Engineer: A methionine, with its flexible, sulfur-bearing side chain, marks the helical site on our target, a thioredoxin family protein from Brevibacillus.

The target sequence is MEELSRTSIANILDPASSGKAAVFIYTPLCGTCKLAARMLEIVEQMLPGLPLYQVNINAMPELAEKWQVTSVPGLYLVERGVIAEKHFALHSVDFLYQQLKSFF

The starting minibinder is DAYEEEFYARARRDPELRRALERAVEDFGRENLAEAFIEMLDELIEEEDEEARKLFRAVKNVLQNNPDLTPDEKLELMMGAMAVYLDLRSR

The two are predicted to dock like this:
Amino acid sequence: MEELSRTSIANILDPASSGKAAVFIYTPLCGTCKLAARMLEIVEQMLPGLPLYQVNINAMPELAEKWQVTSVPGLYLVERGVIAEKHFALHSVDFLYQQLKSFF
Amino acid sequence: DAYEEEFYARARRDPELRRALERAVEDFGRENLAEAFIEMLDELIEEEDEEARKLFRAVKNVLQNNPDLTPDEKLELMMGAMAVYLDLRSR
């Protein structure tokens, strides 16, 4: 899963962007984030080519402020620079697979 | 908690999955399930279509590359993967 770069975040937040993206929000000392990341690695192999990113929210406080991030882990589904869906109960591969498949 | 509720909701739709998981837990215990599961996947992978093979390779890779996962975490990954597999076969 690709770490979100400053360049990628600029493209994702741009309202003129035609694309969809998924952003997984984590911190390094979060055990449930670790398991959710493993689940997303399975889904990524099932759905190759998804614009799926991860970000250590401690390293990007401007995004935490903009999206008002208050908890980890989180999965934010973004379309044309706007958050379309937020998911915080990242409990199963099946759930994540269905959400990402449905959104993309 | 939430994992158990979602799993039991899925298992209620498929009693064969529920019985298979109950037998596997009885036969192997949580500590040994990941190794037994990987062996089962290796036996089945050549008989499945491309989508199921991708799923089996993906879950096998994640389980093998992350030995620091607890048995309960591994079980959760396996149950979620099996739920995806059953969805693929119902199409």
């Amino acid at each position: 899963m690709e770490e979100l770069s400053r360049t990628s975040i600029a493209n994702i937040l741009d309202p003129a962007s035609s694309g969809k993206a998924a952003v997984f929000i984590y911190t390094p000392l979060c055990g449930t984030c670790k398991l959710a990341a493993r689940m997303l690695e399975i889904v990524e192999q099932m759905l190759p080519g998804l614009p799926l990113y991860q970000v250590n929210i401690n390293a990007m406080p401007e995004l935490a402020e903009k999206w008002q991030v208050t908890s980890v882990p989180g999965l934010y589904l973004v379309e044309r620079g706007v958050i379309a869906e937020k998911h915080f109960a990242l409990h199963s591969v099946d759930f994540l697979y269905q959400q990402l498949k449905s959104f993309f | 908690d939430a994992y158990e509720e979602e799993f039991y909701a899925r298992a209620r739709r498929d009693p064969e999955l529920r019985r298979a998981l109950e037998r596997a837990v009885e036969d192997f215990g949580r500590e040994n399930l990941a190794e037994a599961f990987i062996e089962m996947l290796d036996e089945l992978i050549e008989e499945e279509d491309e989508e199921a093979r991708k799923l089996f390779r993906a879950v096998k890779n994640v389980l093998q590359n992350n030995p620091d996962l607890t048995p309960d975490e591994k079980l959760e990954l396996m149950m979620g993967a099996m739920a995806v597999y059953l969805d693929l076969r119902s199409r």

Analyst: That residue is the target's Met46. All structures and outcomes here come from computation, with no experimental test behind them.

Engineer: The first step swaps A2P, K54T and L77I in the binder. What happens?

Analyst: It is a predicted gain, and becomes the current lead. In the binder's fourth helix, Thr54 trades lysine's hydrogen bond to the target's Met46 backbone for packing against Gln45 and Met46. In the fifth, Ile77 keeps the target's Leu35 and Met39 but leaves Arg38 and Ile42. Pro2 makes no steady contact, though nearby Glu6 gains the target's His91. No swap can take sole credit.

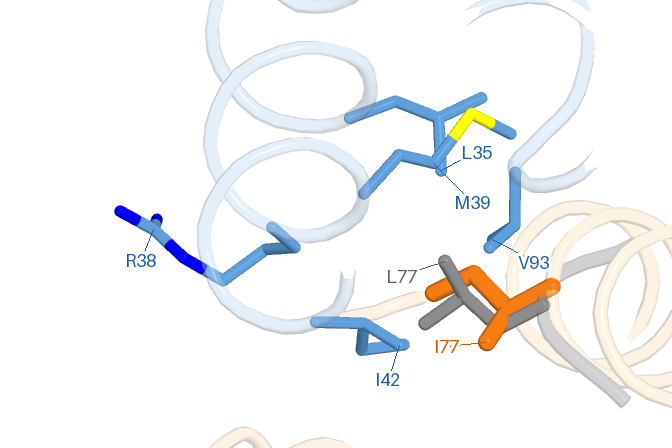
L77I beside target Leu35, Arg38, Met39 and Ile42, with the old side chain gray, the new one orange and the target blue. Here and below, any dashes link polar atoms that lie close in one sampled model; the text goes by what most predictions agree on, which may be fewer bonds.

Engineer: What about R10H, E51I and V84K?

Analyst: A large predicted loss. In the binder's first helix, His10 drops arginine's salt bridge to the target's Asp94, while Ile51 loses a faint contact. Lys84, in the fifth helix, pairs with Asp94 but leaves the target's Val93, and a charge may sit poorly where valine met nonpolar surface.

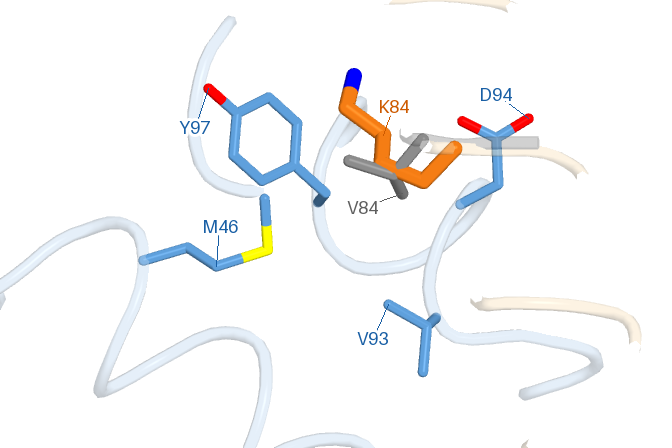
V84K with target Met46, Val93, Asp94 and Tyr97.

Engineer: And L21F, A34G and F56L?

Analyst: These are predicted to stabilize the complex, so the current lead now carries them too. None of these binder positions steadily touches the target, before or after, and Asp87 even loses its hydrogen bond to the target's Gln98. The contacts don't explain the gain; internal packing might.

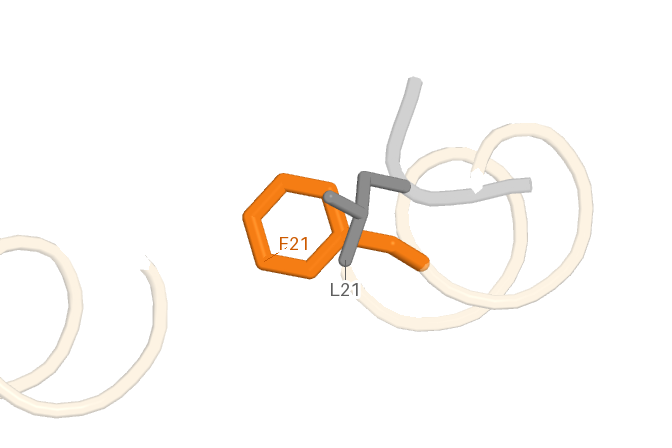
L21F, with the old binder laid onto the new pose and no target residue close enough to draw.

Engineer: How do P2I, E51M and V84F fare?

Analyst: The variant is predicted to bind more weakly. Ile2 touches the target's His91, as proline does in the current lead. Met51 settles against the target's Met46 and Tyr97, and Phe84 adds Met46. However, the binder's Ile77 leaves Met39 and its Ala83 leaves Asp94, so the extra bulk may unseat the fifth helix.

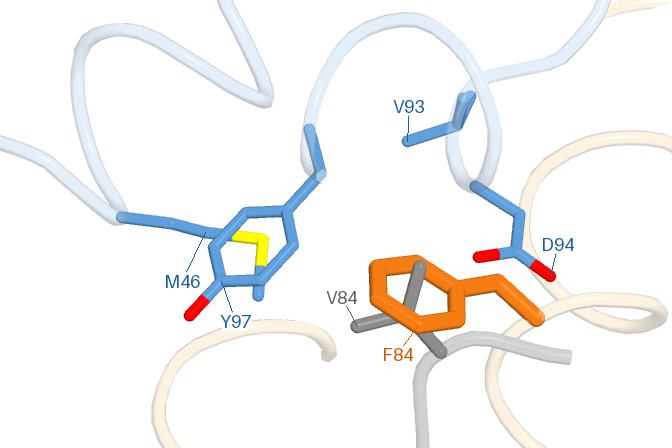
V84F with target Met46, Val93, Asp94 and Tyr97.

Engineer: What comes of P2A, E6S and N66D?

Analyst: A predicted loss. In the current lead, the binder's Glu6 hydrogen-bonds to the target's loop residues His91 and Ser92. Shorter Ser6 loses both, and Ala2 also leaves His91. Asp66, in a binder loop, gains a salt bridge to the target's Arg38, apparently too little compensation.

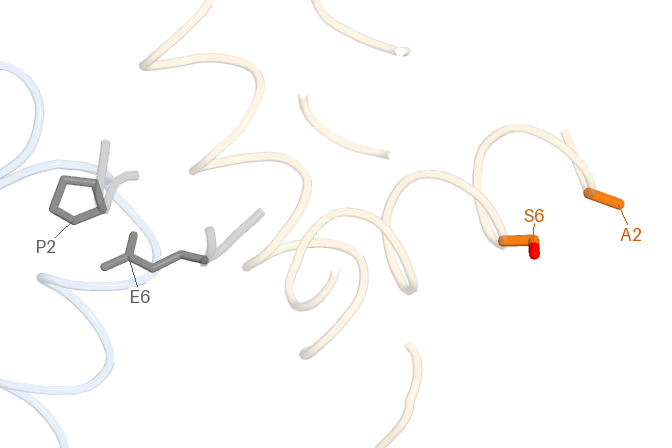
E6S and P2A, with the old binder laid onto the new pose and no target residue close enough to draw.

Engineer: Suppose the swaps are E6Q, E73H and L88E.

Analyst: They are predicted to destabilize the complex greatly. Gln6 loses the hydrogen bonds despite matching glutamate's length, so reach alone seems insufficient. His73 still rests on the target's Leu35, and Glu88 trades a light touch on Met46 for a salt bridge to the target's Lys101.

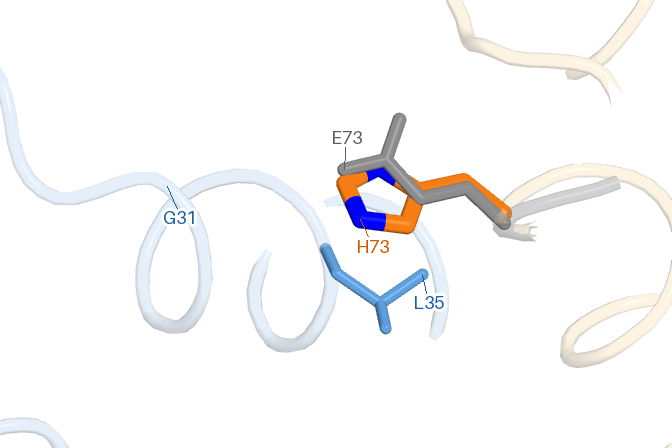
E73H with target Gly31 and Leu35.

Engineer: What do E51K, I77M and A83V do?

Analyst: Predicted binding is much weaker. The binder's Met77 shifts from the target's Leu35 and Met39 to Arg38 and Ile42, perhaps giving up a useful hydrophobic fit. Lys51 only grazes Met46, and Val83 meets Asp94 as alanine does.

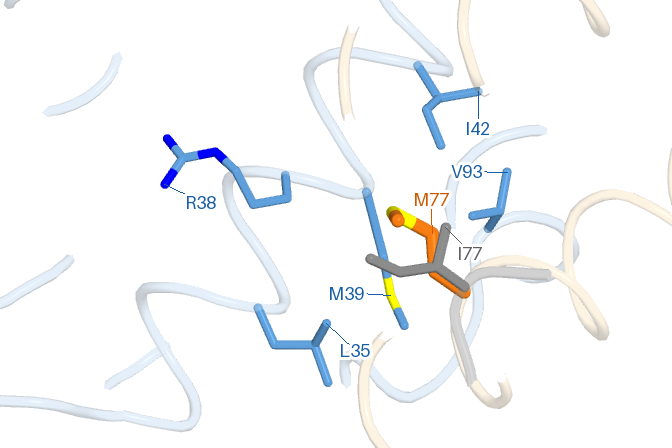
I77M with target Leu35, Arg38, Met39 and Ile42.

Engineer: How about T54E, E76D and L88M?

Analyst: The predicted loss is large. Glu54 abandons threonine's packing with the target's Met46 and merely brushes Gln45; a carboxylate plausibly suits that greasy neighbor poorly. In the fifth helix, shorter Asp76 loses light contacts with the target's Leu35 and His91, while Met88 stays peripheral.

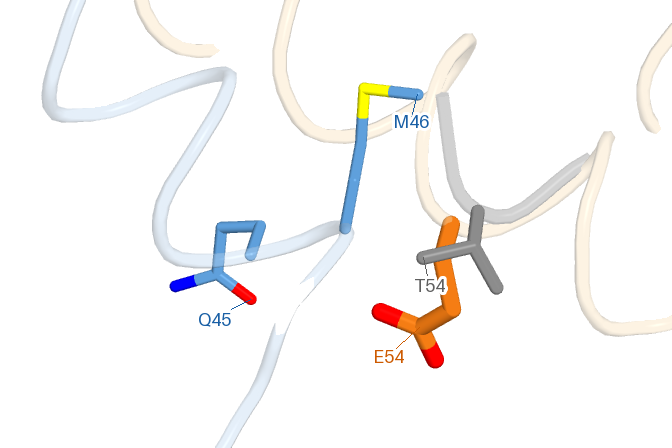
T54E with target Gln45 and Met46.

Engineer: And E6R, M40L and T54I?

Analyst: This set is predicted to destabilize the complex. Arg6 turns a like-charge encounter with the target's Asp94 into a salt bridge, but forfeits the bonds to His91 and Ser92, which may matter more. Ile54 contacts the target's Gln45 and Met46, and binder position 40 stays off the interface.

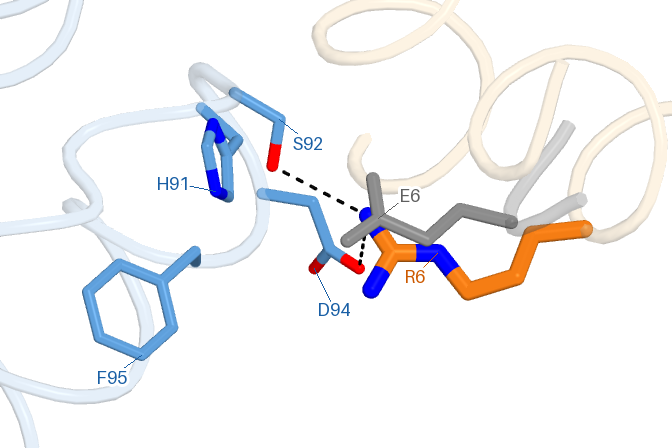
E6R with target His91, Ser92, Asp94 and Phe95.

Engineer: Where do R10F, V59I and D87N leave us?

Analyst: With a predicted loss. Uncharged Phe10 cannot keep the salt bridge to the target's Asp94, the likeliest cost. Ile59 meets the target's Ile42 just as valine does, and Asn87 removes a negative charge near Asp94 without rescuing the variant.

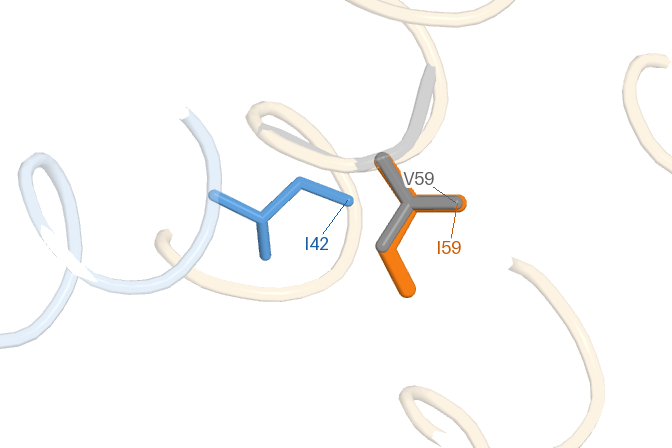
V59I with target Ile42.

Engineer: What follows from E51Y, L55Y and L88A?

Analyst: The binder is predicted to bind far more weakly. Both tyrosines, in the fourth helix, meet the target's Met46, and Tyr51 hydrogen-bonds to Asp94, while Ala88 loses contact. The pose shifts, taking the binder's Glu73 off Leu35 and Ile77 off Met39. The rings may demand too much room.

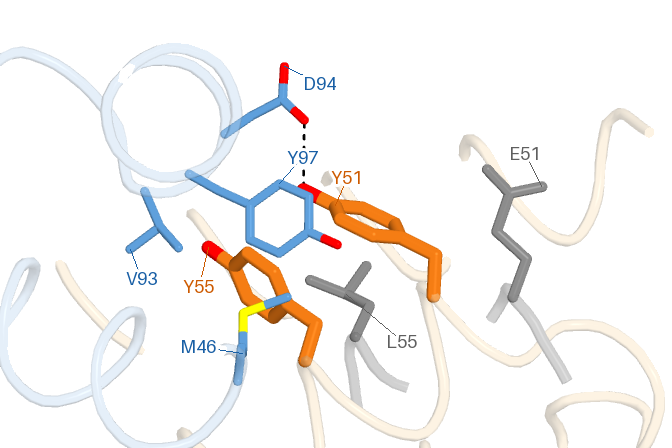
E51Y and L55Y with target Met46, Val93, Asp94 and Tyr97, the old binder laid onto the new pose.

Engineer: Take E6N, L55Y and E76D.

Analyst: A large predicted loss, with a placement too uncertain to read contacts from. Shortening Glu6 and Glu76 while enlarging Leu55 beside the target's Met46 could disturb several parts of the interface at once.

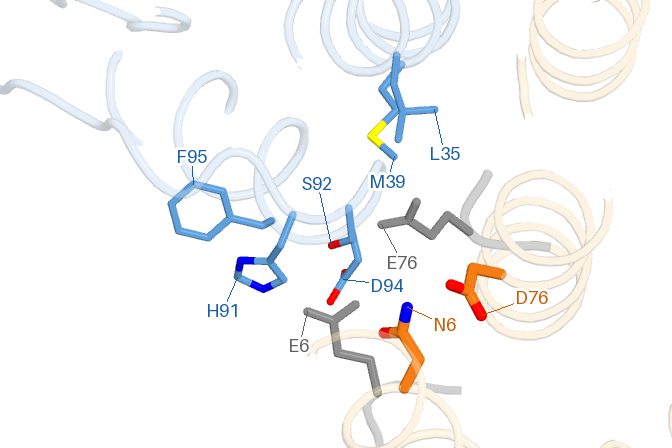
E6N and E76D, laid onto the earlier design's pose, with target Leu35, Met39, His91 and Ser92.

Engineer: What about N66S, D87R and L88M?

Analyst: Weaker binding is predicted. Ser66 hydrogen-bonds to the target's Arg38, Arg87 replaces repulsion from Asp94 with a salt bridge, and Met88 skims Met46 as leucine does. These contacts look favorable and don't account for the loss.

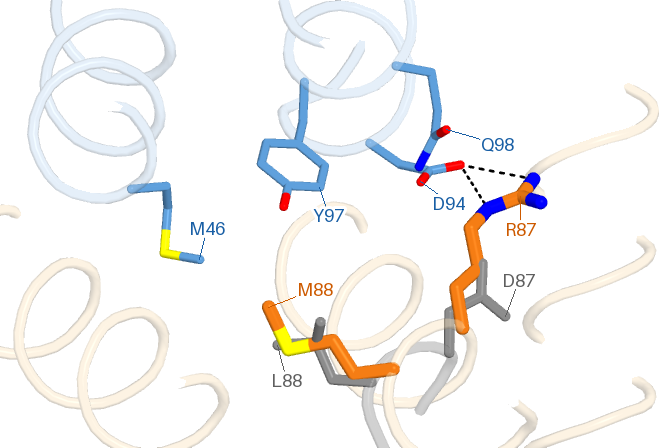
D87R and L88M with target Met46, Asp94, Tyr97 and Gln98.

Engineer: How do N66D, K74R and E76A turn out?

Analyst: They are predicted to destabilize the complex sharply, although Asp66 pairs with the target's Lys34 and Arg38. Arg74, like lysine, makes no steady contact. Ala76 loses glutamate's glancing contacts with the target's Leu35 and His91, so that side chain may matter more than it appears to.

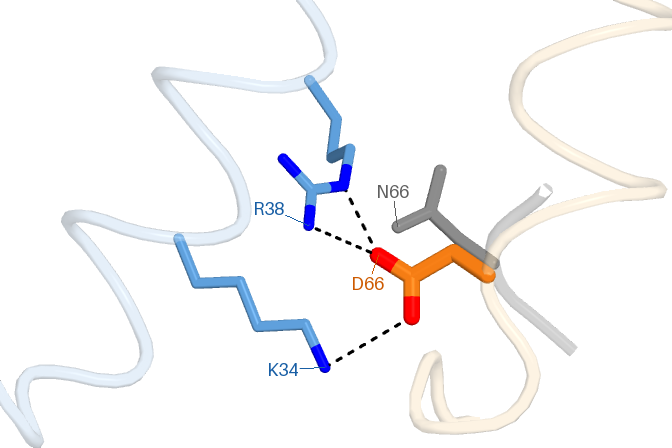
N66D with target Lys34 and Arg38.

Engineer: And E76L, A81Y and V84Y?

Analyst: Predicted binding falls steeply, and no reliable arrangement emerges. In the current lead, the binder's Ala81 and Val84 lie beside the target's Val93, where tyrosines could crowd the fifth helix. Leu76 also removes a charge.

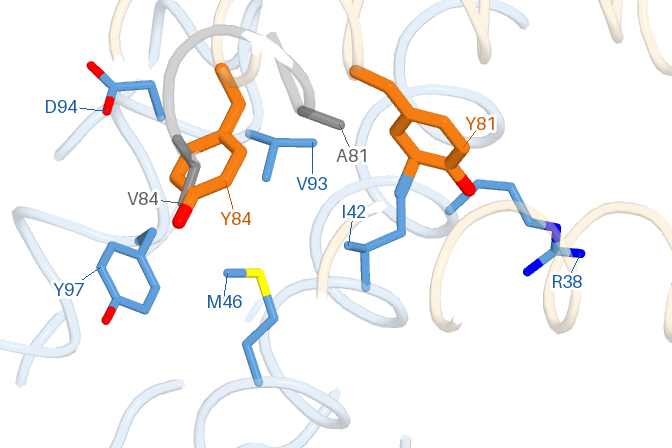
V84Y and A81Y with target Ile42, Met46, Val93, Asp94 and Tyr97.

Engineer: What happens with E6N, T54I and N66D?

Analyst: The result is a predicted loss. Ile54 lies against the target's Gln45 and Met46, and Asp66 pairs with Lys34 and Arg38. Asn6, however, loses His91 and Ser92, again suggesting that salt bridges elsewhere don't replace those bonds.

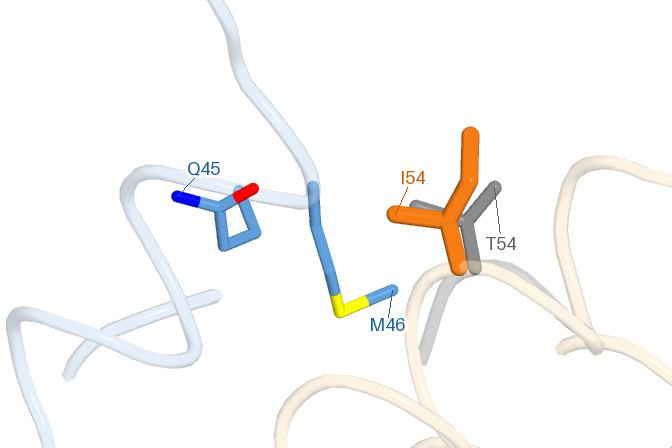
T54I with target Gln45 and Met46.

Engineer: Consider R10Y, L55K and A58V.

Analyst: This variant is predicted to bind much more weakly. Tyr10 gives up the salt bridge to the target's Asp94, and Lys55 brings a charge to hydrophobic Met46. Val58 keeps alanine's partners, Ile42 and Gln45, but the binder's Thr54 slips off Met46 and Ile77 off Met39, suggesting a poorer fit.

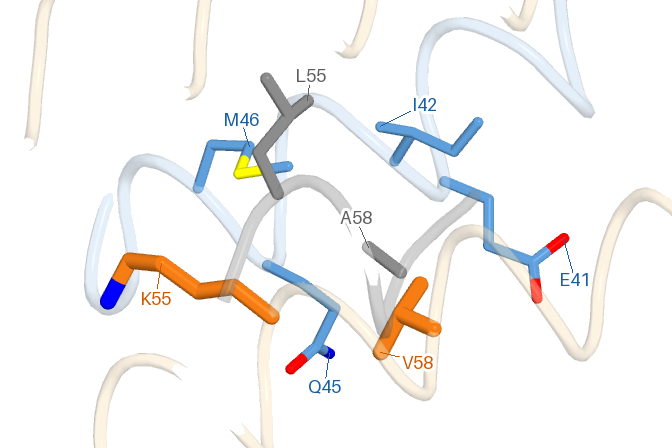
A58V and L55K with target Glu41, Ile42, Gln45 and Met46.

Engineer: What of R10L, N66K and A81L?

Analyst: A large predicted loss, without a dependable pose. Leu10 cannot form a salt bridge with the target's Asp94, Lys66 could repel Arg38, and Leu81 could crowd Val93, but these are only inferences.

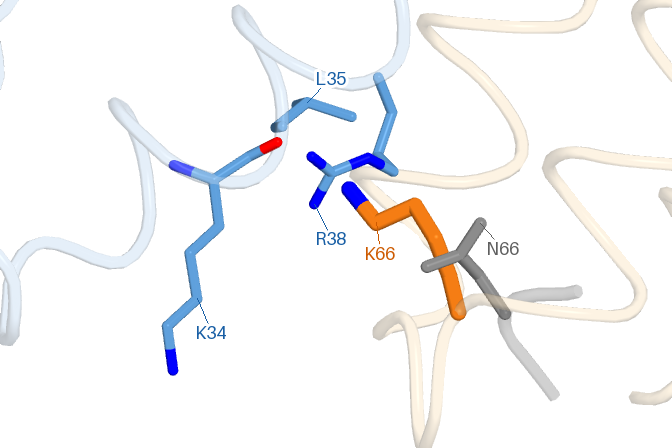
N66K, laid onto the earlier design's pose, with target Lys34, Leu35 and Arg38.

Engineer: Which design comes out best?

Analyst: The one from step three, carrying A2P, L21F, A34G, K54T, F56L and L77I. It is a predicted gain over the start, with a confidently modelled interface.

Its sequence is DPYEEEFYARARRDPELRRAFERAVEDFGRENLGEAFIEMLDELIEEEDEEARTLLRAVKNVLQNNPDLTPDEKLEIMMGAMAVYLDLRSR

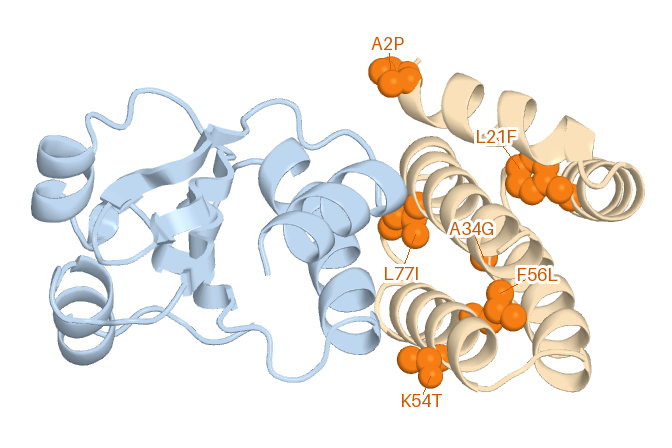
The final complex, target pale blue and binder pale orange, with side chains that differ from the start as orange spheres.

Engineer: So what does this target want from a binder?

Analyst: The predictions favor modestly sized, mostly nonpolar side chains against its helices: the binder's Thr54 and Leu55 on Met46; Ala58, Val59 and Val62 on Ile42; Ile77 on Leu35 and Met39; and Val84 on Val93 and Tyr97. Among polar contacts, they favor the binder's Glu6 bonding to His91 and Ser92, Arg10 pairing with Asp94, and neutral Asn66 beside Arg38.

They disfavor added bulk at binder positions 55, 81 and 84, charges at 54, 55 and 84, and replacing Glu76. New salt bridges never rescue a variant here. Since the swaps always come in groups, these preferences are patterns, and no position's effect is isolated.